# Nanobody design against the UPF0235 protein GON01_06030

The target was GON01_06030, a UPF0235 family protein from Sphingomonas, possibly represented here by a single domain. The site spanned several strands, nearby loops, the N-terminus and the C-terminal helix. No experiments were used: all structures and binding effects were computational predictions.

Target sequence: MPAEPWSENADGLTLTVRVTPKASRTAIAGIVPLPDGRTALSIRLAAPPVEGAANAELAACLSKTLGIPKSAITLASGQTARVKTLRISGAFEALADQLRTTLER

Starting nanobody: QVQLVESGGGLVQAGGSLRLSCAASGSISSIAAMGWYRQAPGKQRELVAAITSERYIMYADSVKGRFTISRDNAKNTVYLQMNSLKPGDTAVYYCNLLLYRRGTLPDYWGQGTQVTVSS

Here is the predicted structure of the unmutated complex.
């Protein structure tokens, strides 16, 4: 049974996302399997194919979803890749609960 | 309580086409993704294609442009159209259903269907 795309770290939560730019609307679109056996939170981004714009929109989406400042969100890897790893500072259980609640809508 | 029934495999010459189908039945709720995996003799099972509930689609690099995944939500059925088949596509193809429940991601697998591509 695959794990959720997030896990606890020392400062909060590590999150794996798979982004789809050029969407008509920014939205969290569920959970997808990855080729390496992990899962990712699938996120559509209403952002042009300009370097940096997708990463900015991603941070804005997660900041709004989790009710946290953008400064709490750090891109740990995947700056130019569709699959990205983020570190999110905060209380792990609260962050995970908010992500789960968002997916149940 | 979930059953996956695959069909459409067989023997085909290189350059040919096959269409795989997988129908899901039973207690199905909150589908995260449906997809196809394959396993060749002596190799690890690998993801071929997946489609999410929001119709986001992924392909393995080795099949991109040749294979097309699609889904019929009314029938809980996923399809894999395989064109321009190569001997390297020879494998058992498995259907996978990934569900979402709070805190867990239950997954289910079909029995597999053999695809053999002759040169």

Residues were numbered sequentially along each chain, without an antibody numbering scheme. Each variant carried mutations in the nanobody and was compared with the baseline, the best design up to that point.

## 1. p.Tyr100Asp and p.Pro106Leu

With p.Tyr100Asp and p.Pro106Leu in CDR3, binding would probably have been severely compromised. Tyr100 had rested against target Ile31 and Leu103, and Pro106 against target Met1. The variant had no reliable pose. Charge beside hydrophobic residues or a loosened loop could have been responsible.

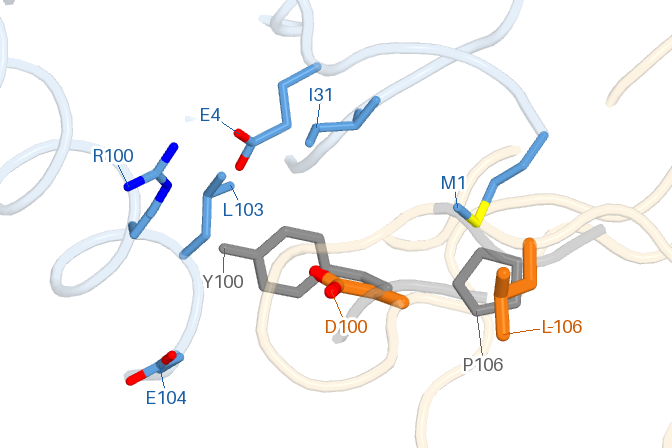
Close-up of p.Tyr100Asp and p.Pro106Leu overlaid on the baseline pose near target Met1, Ile31 and Leu103, with old side chains gray, new ones orange and target residues blue. The close-ups each come from a single predicted structure, whose polar contacts are dashed; the discussion ignores those that don't recur across predictions.

## 2. p.Ala33Phe and p.Gly103Arg

The variant with p.Ala33Phe in CDR1 and p.Gly103Arg in CDR3 was a weaker predicted binder. Phe33 extended alanine's contact with target Pro33 to Ile31 and Val32, and Arg103 formed a salt bridge with target Asp97. However, binder Met58 left target Leu34 and Pro35, and binder Arg102 lost its hydrogen bond to the Asp97 backbone. The added bulk may have displaced better contacts.

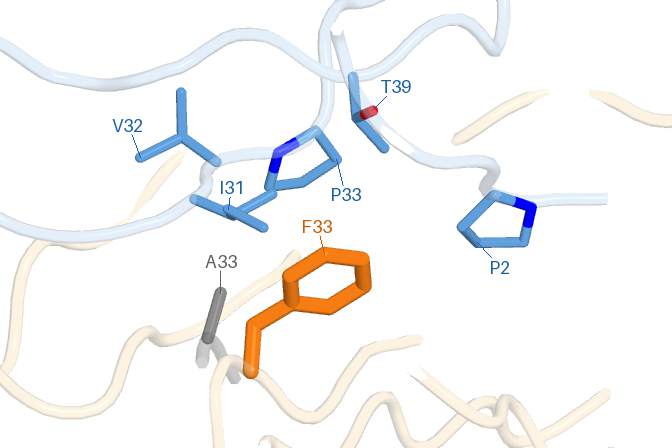
Close-up of p.Ala33Phe with target Ile31, Val32 and Pro33.

## 3. p.Tyr56Gln and p.Gly103Tyr

Predicted binding after p.Tyr56Gln in CDR2 and p.Gly103Tyr was much weaker. Tyr56 had hydrogen-bonded to target Arg18 and packed against it and Thr20, while Gly103 had only grazed target Glu4 and Arg100. No dependable pose emerged, leaving the cause unresolved.

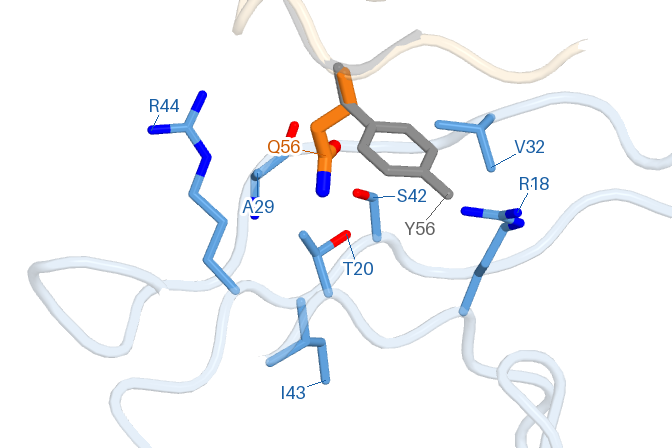
Close-up of p.Tyr56Gln overlaid on the baseline pose near target Arg18 and Thr20.

## 4. p.Glu54Gly and p.Asp107Glu

Had p.Glu54Gly in CDR2 and p.Asp107Glu in CDR3 been made, binding would probably have suffered. Glu54 had touched target Ala29 and made a backbone hydrogen bond with target Arg44, whereas glycine held no steady contact. Glu107 stayed on target Pro2, so a more flexible CDR2 was the likelier, though unproven, explanation.

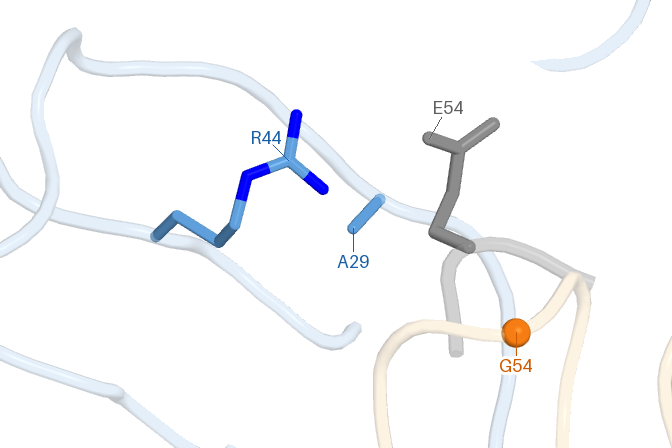
Close-up of p.Glu54Gly with target Ala29 and Arg44.

## 5. p.Ile57Thr and p.Leu98Ile

Combining p.Ile57Thr in CDR2 with p.Leu98Ile in CDR3 gave a stronger predicted binder, which became the baseline. Neither residue at 57 steadily touched the target. Ile98 kept leucine's contact with target Pro2 and added Pro33, suggesting that its branching suited these nonpolar rings. Framework Leu47 also reached target Leu34. Neither mutation was tested alone.

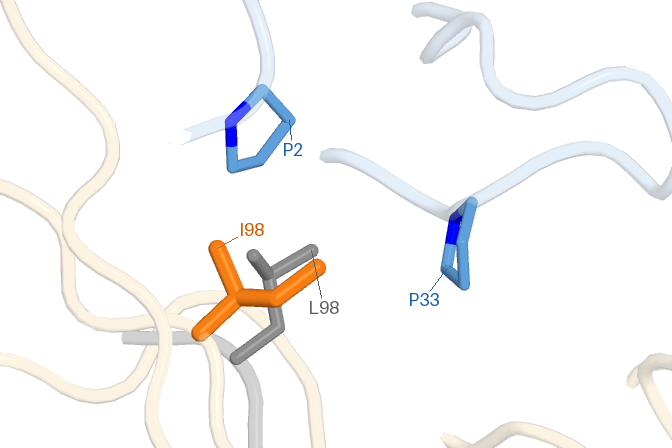
Close-up of p.Leu98Ile with target Pro2 and Pro33.

## 6. p.Tyr56Gln and p.Arg102Glu

Binding after p.Tyr56Gln and the CDR3 mutation p.Arg102Glu was predicted to be far weaker. Tyr56 had hydrogen-bonded to target Arg18 and Thr20. Arg102 had formed salt bridges with target Asp97 and Glu104 and a hydrogen bond with Thr101. The variant could not be placed with confidence. Glutamate would plausibly repel that acidic helix surface, although Gln56 may also have contributed.

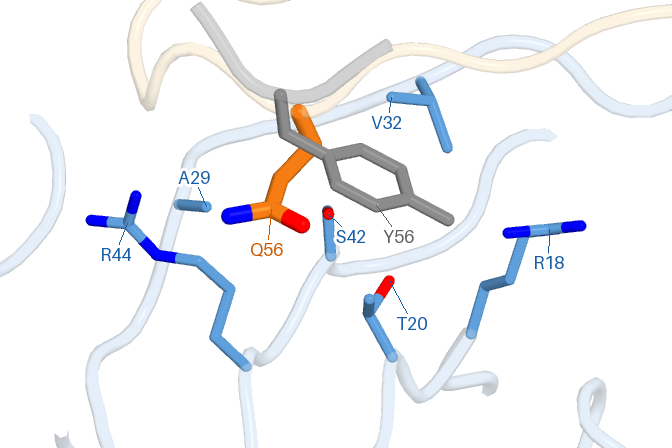
Close-up of p.Tyr56Gln overlaid on the baseline pose near target Arg18, Thr20 and Val32.

## 7. p.Tyr56Leu

With p.Tyr56Leu alone, binding would probably have improved, and this variant became the baseline. Leucine gave up tyrosine's hydrogen bonds to target Arg18 and Thr20 and packed against target Ala29 and Arg44 instead. Binder Thr57 gained a backbone hydrogen bond with Arg18. Tyrosine's bonds were therefore dispensable, and a smaller nonpolar residue apparently let CDR2 settle better.

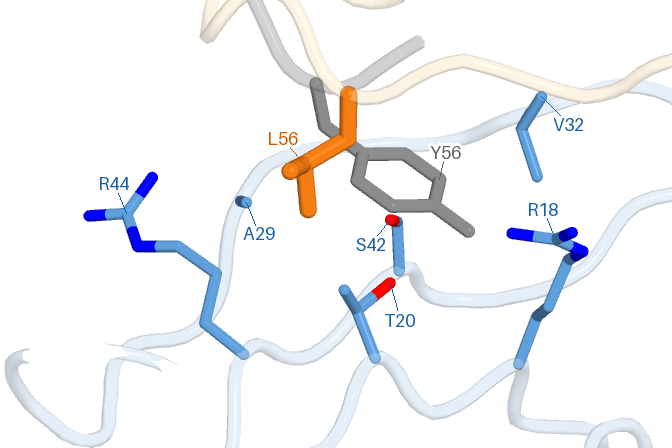
Close-up of p.Tyr56Leu with target Arg18, Thr20, Ala29 and Arg44.

## 8. p.Glu54Trp and p.Leu56Phe

The p.Glu54Trp and p.Leu56Phe variant was a much weaker predicted binder. Trp54 stayed on target Ala29 but lacked glutamate's salt bridge to Arg44. Phe56 added contacts with target Thr20, Val32 and Ser42, yet binder Thr57, Leu47 and Met58 lost theirs with target Arg18, Leu34 and Pro35, respectively. Two aromatic rings may have crowded the strands.

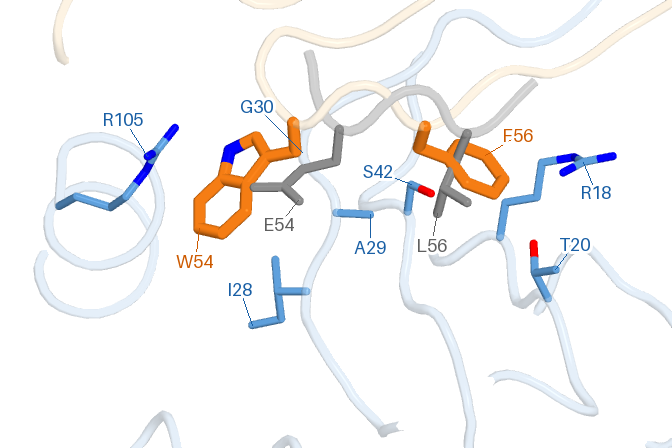
Close-up of p.Glu54Trp and p.Leu56Phe with target Thr20, Ala29 and Ser42.

## 9. p.Ser29Thr and p.Leu56Ala

Predicted binding after p.Ser29Thr in CDR1 and p.Leu56Ala was stronger, and both were carried into the baseline. Binder position 29 had no steady contact before or after. Ala56 merely brushed target Ala29, Ser42 and Arg44, while binder Thr52 gained packing against target Gly30. Removing bulk may have allowed a closer approach, though an indirect effect of Thr29 remained possible.

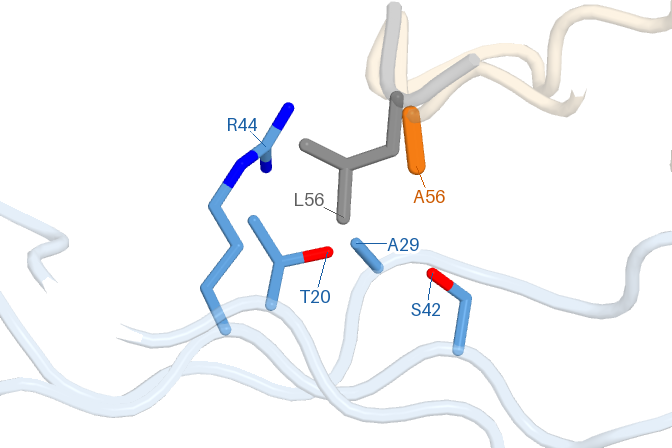
Close-up of p.Leu56Ala with target Ala29, Ser42 and Arg44.

## 10. p.Ile98Arg and p.Tyr100Phe

Introducing p.Ile98Arg and p.Tyr100Phe would probably have compromised binding. Arg98 kept target Pro2 but lost Pro33, and Phe100 kept target Leu103 but lost Glu104. Binder Thr57 also lost its bond to target Arg18. Either a charge between the prolines or the missing tyrosine hydroxyl could have mattered.

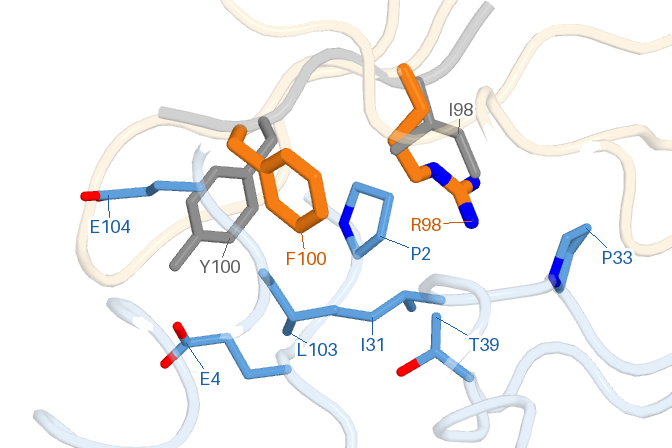
Close-up of p.Ile98Arg and p.Tyr100Phe with target Pro2, Pro33, Leu103 and Glu104.

## 11. p.Met58Glu and p.Thr104Ser

With p.Met58Glu in CDR2 and p.Thr104Ser in CDR3, the variant was predicted to bind about equally well and was not adopted. Methionine had packed against target Arg18, Val32 and Pro35; glutamate formed a salt bridge with Arg18 and touched Leu34 and Pro35. Ser104 largely withdrew from target Met1, and binder Thr57 lost its Arg18 bond. Gains and losses may have cancelled.

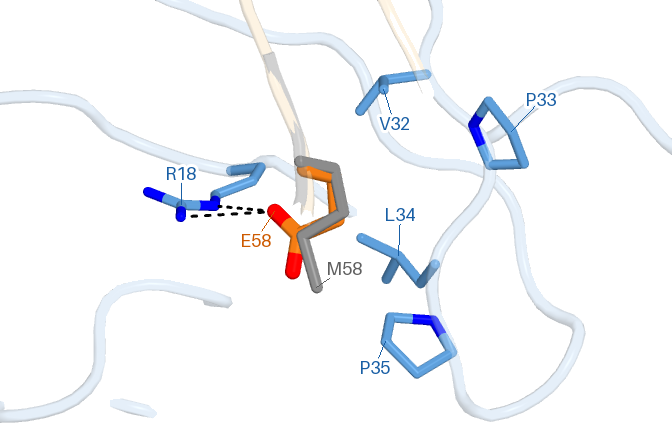
Close-up of p.Met58Glu with target Arg18, Leu34 and Pro35.

## 12. p.Thr52Ile and p.Gly103Gln

Modelled binding after p.Thr52Ile in CDR2 and p.Gly103Gln was far weaker. Thr52 had hydrogen-bonded to the backbone of target Ala29 and packed against Gly30 and Val32, while Gly103 had scarcely touched the target. No convincing pose was found. Isoleucine lacks the hydroxyl for that bond, but replacing the flexible glycine might also have strained CDR3.

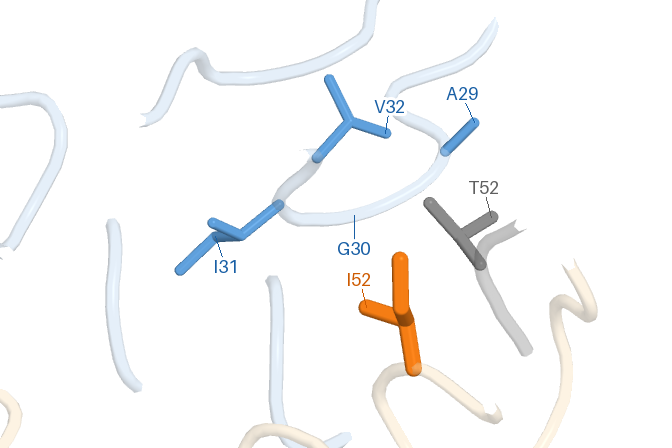
Close-up of p.Thr52Ile with target Ala29, Gly30 and Val32.

## 13. p.Thr104Ile

Had p.Thr104Ile been made, binding would probably have been essentially untouched, so the baseline stood. Isoleucine lay against target Met1 as threonine had. A chain terminus is often mobile and may offer little reward for extra hydrophobicity.

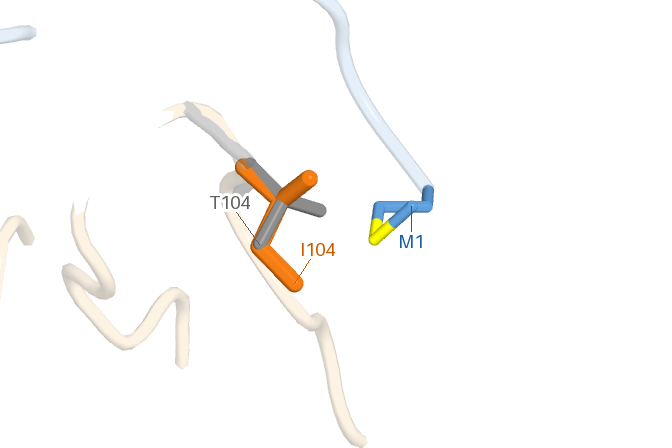
Close-up of p.Thr104Ile with target Met1.

## 14. p.Thr57His and p.Gly103Pro

The variant carrying p.Thr57His and p.Gly103Pro was a far weaker predicted binder. Thr57 had made a backbone hydrogen bond with target Arg18, and Gly103 had lain near target Glu4 and Arg100. The new pose was too uncertain to interpret. Proline could have distorted the loop beside binder Arg102, though histidine's part was unknown.

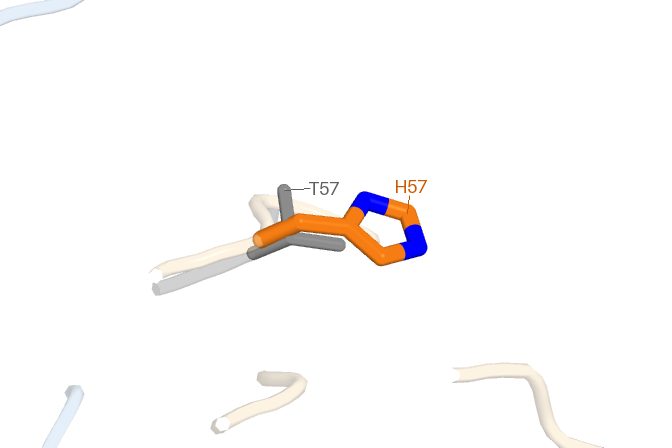
Close-up of p.Thr57His overlaid on the baseline pose, with no target residue near enough to draw.

## 15. p.Thr52Gln

Binding after p.Thr52Gln alone was predicted to be much weaker. Glutamine kept the bond to the target Ala29 backbone and added bonds to the Ile31 backbone and Ser42. However, it left target Val32, and binder Glu54 lost target Ala29 and Arg44. The longer side chain apparently gained hydrogen bonds at the expense of CDR2's fit.

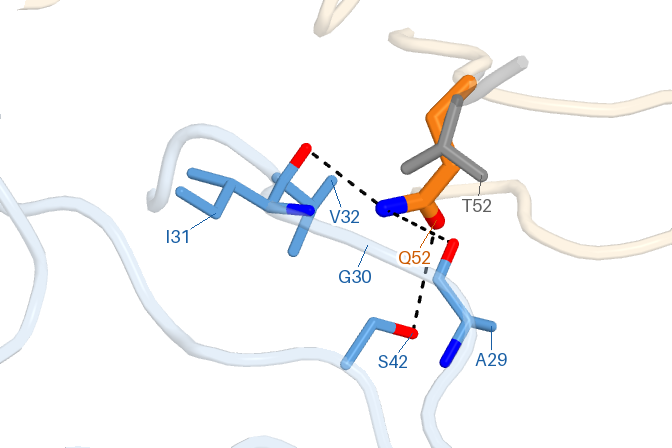
Close-up of p.Thr52Gln with target Ala29, Ile31, Val32 and Ser42.

## 16. p.Pro106Tyr

With p.Pro106Tyr, binding would probably have been badly compromised. Tyrosine still touched target Met1, but other CDR3 contacts shifted. Binder Tyr100 and Gly103 gained hydrogen bonds to target Glu4 and Glu104, respectively, while binder Ile98 left target Pro2 and binder Arg102 lost both its salt bridge and its hydrogen bond to target Asp97. Proline's rigidity likely held the loop in position.

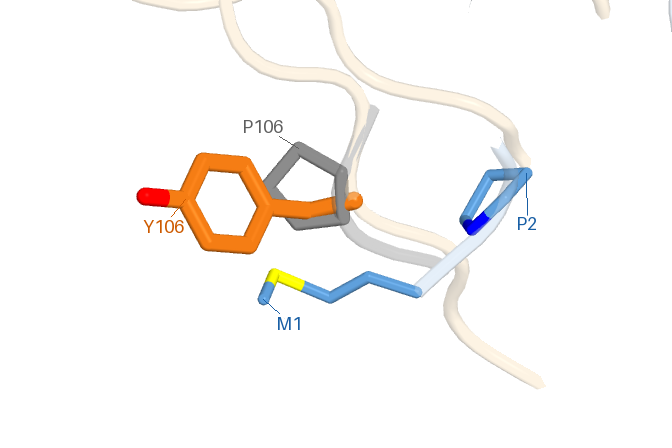
Close-up of p.Pro106Tyr with target Met1 and Pro2.

## 17. p.Thr57Ser

The p.Thr57Ser variant was a roughly equally effective binder in the predictions, leaving the baseline unchanged. Serine preserved the backbone hydrogen bond with target Arg18, suggesting that threonine's methyl group added little.

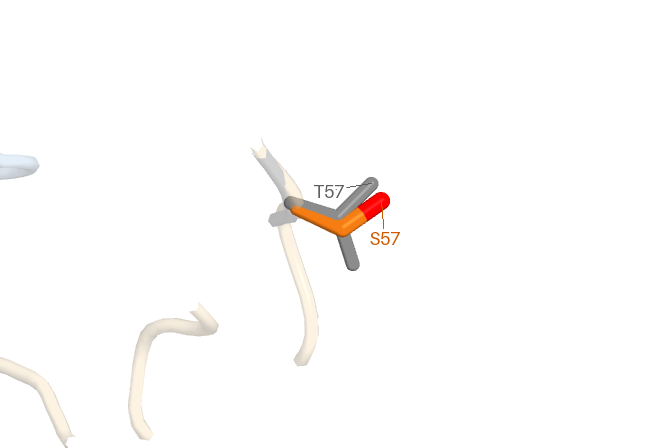
Close-up of p.Thr57Ser, with no target residue near enough to draw.

## The final design and what the predictions favored

The best design was variant 9, carrying p.Ser29Thr, p.Tyr56Ala, p.Ile57Thr and p.Leu98Ile relative to the start. It had a confidently modelled interface and was predicted to bind far better than the starting nanobody.

Final sequence: QVQLVESGGGLVQAGGSLRLSCAASGSITSIAAMGWYRQAPGKQRELVAAITSERATMYADSVKGRFTISRDNAKNTVYLQMNSLKPGDTAVYYCNLILYRRGTLPDYWGQGTQVTVSS

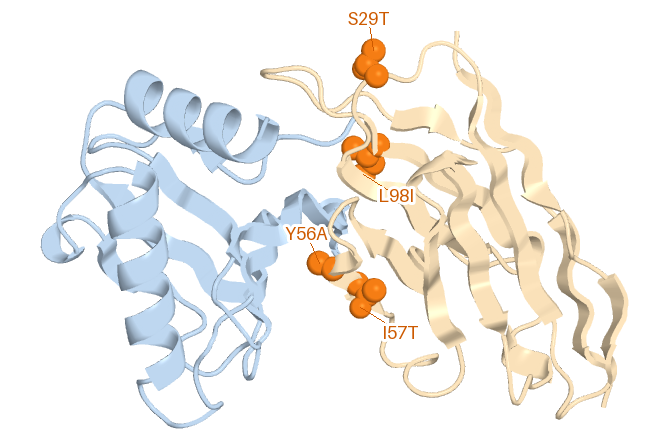
The whole final complex, with the target pale blue, the binder pale orange and side chains differing from the start as orange spheres.

Against the target stretch from Ala29 to Pro35, the predictions favored a compact CDR2: threonine at binder position 52 to bond with the backbone, glutamate at 54 beside target Arg44, a small nonpolar residue at 56, and threonine or serine at 57. Binder Leu47, Ala50 and Met58 supplied nonpolar packing, although glutamate at 58 was tolerated in a paired variant.

In CDR3, they favored branched, hydrophobic Ile98 against target Pro2 and Pro33, Tyr100 against target Leu103 and Glu104, positively charged Arg102 between target Asp97 and Glu104, and Pro106, probably to shape the loop. Binder Leu105 packed against target Pro2, Glu4 and Ile31 but was never varied, and position 104 was permissive.

The clearest changes to avoid were lengthening binder residue 52 and replacing Pro106. Paired variants also argued against aromatic bulk at 54 and 56, reversing the charge at 102, and replacing Gly103, though none isolated these effects. Extra contacts were repeatedly a poor predicted trade when they came at the cost of existing ones.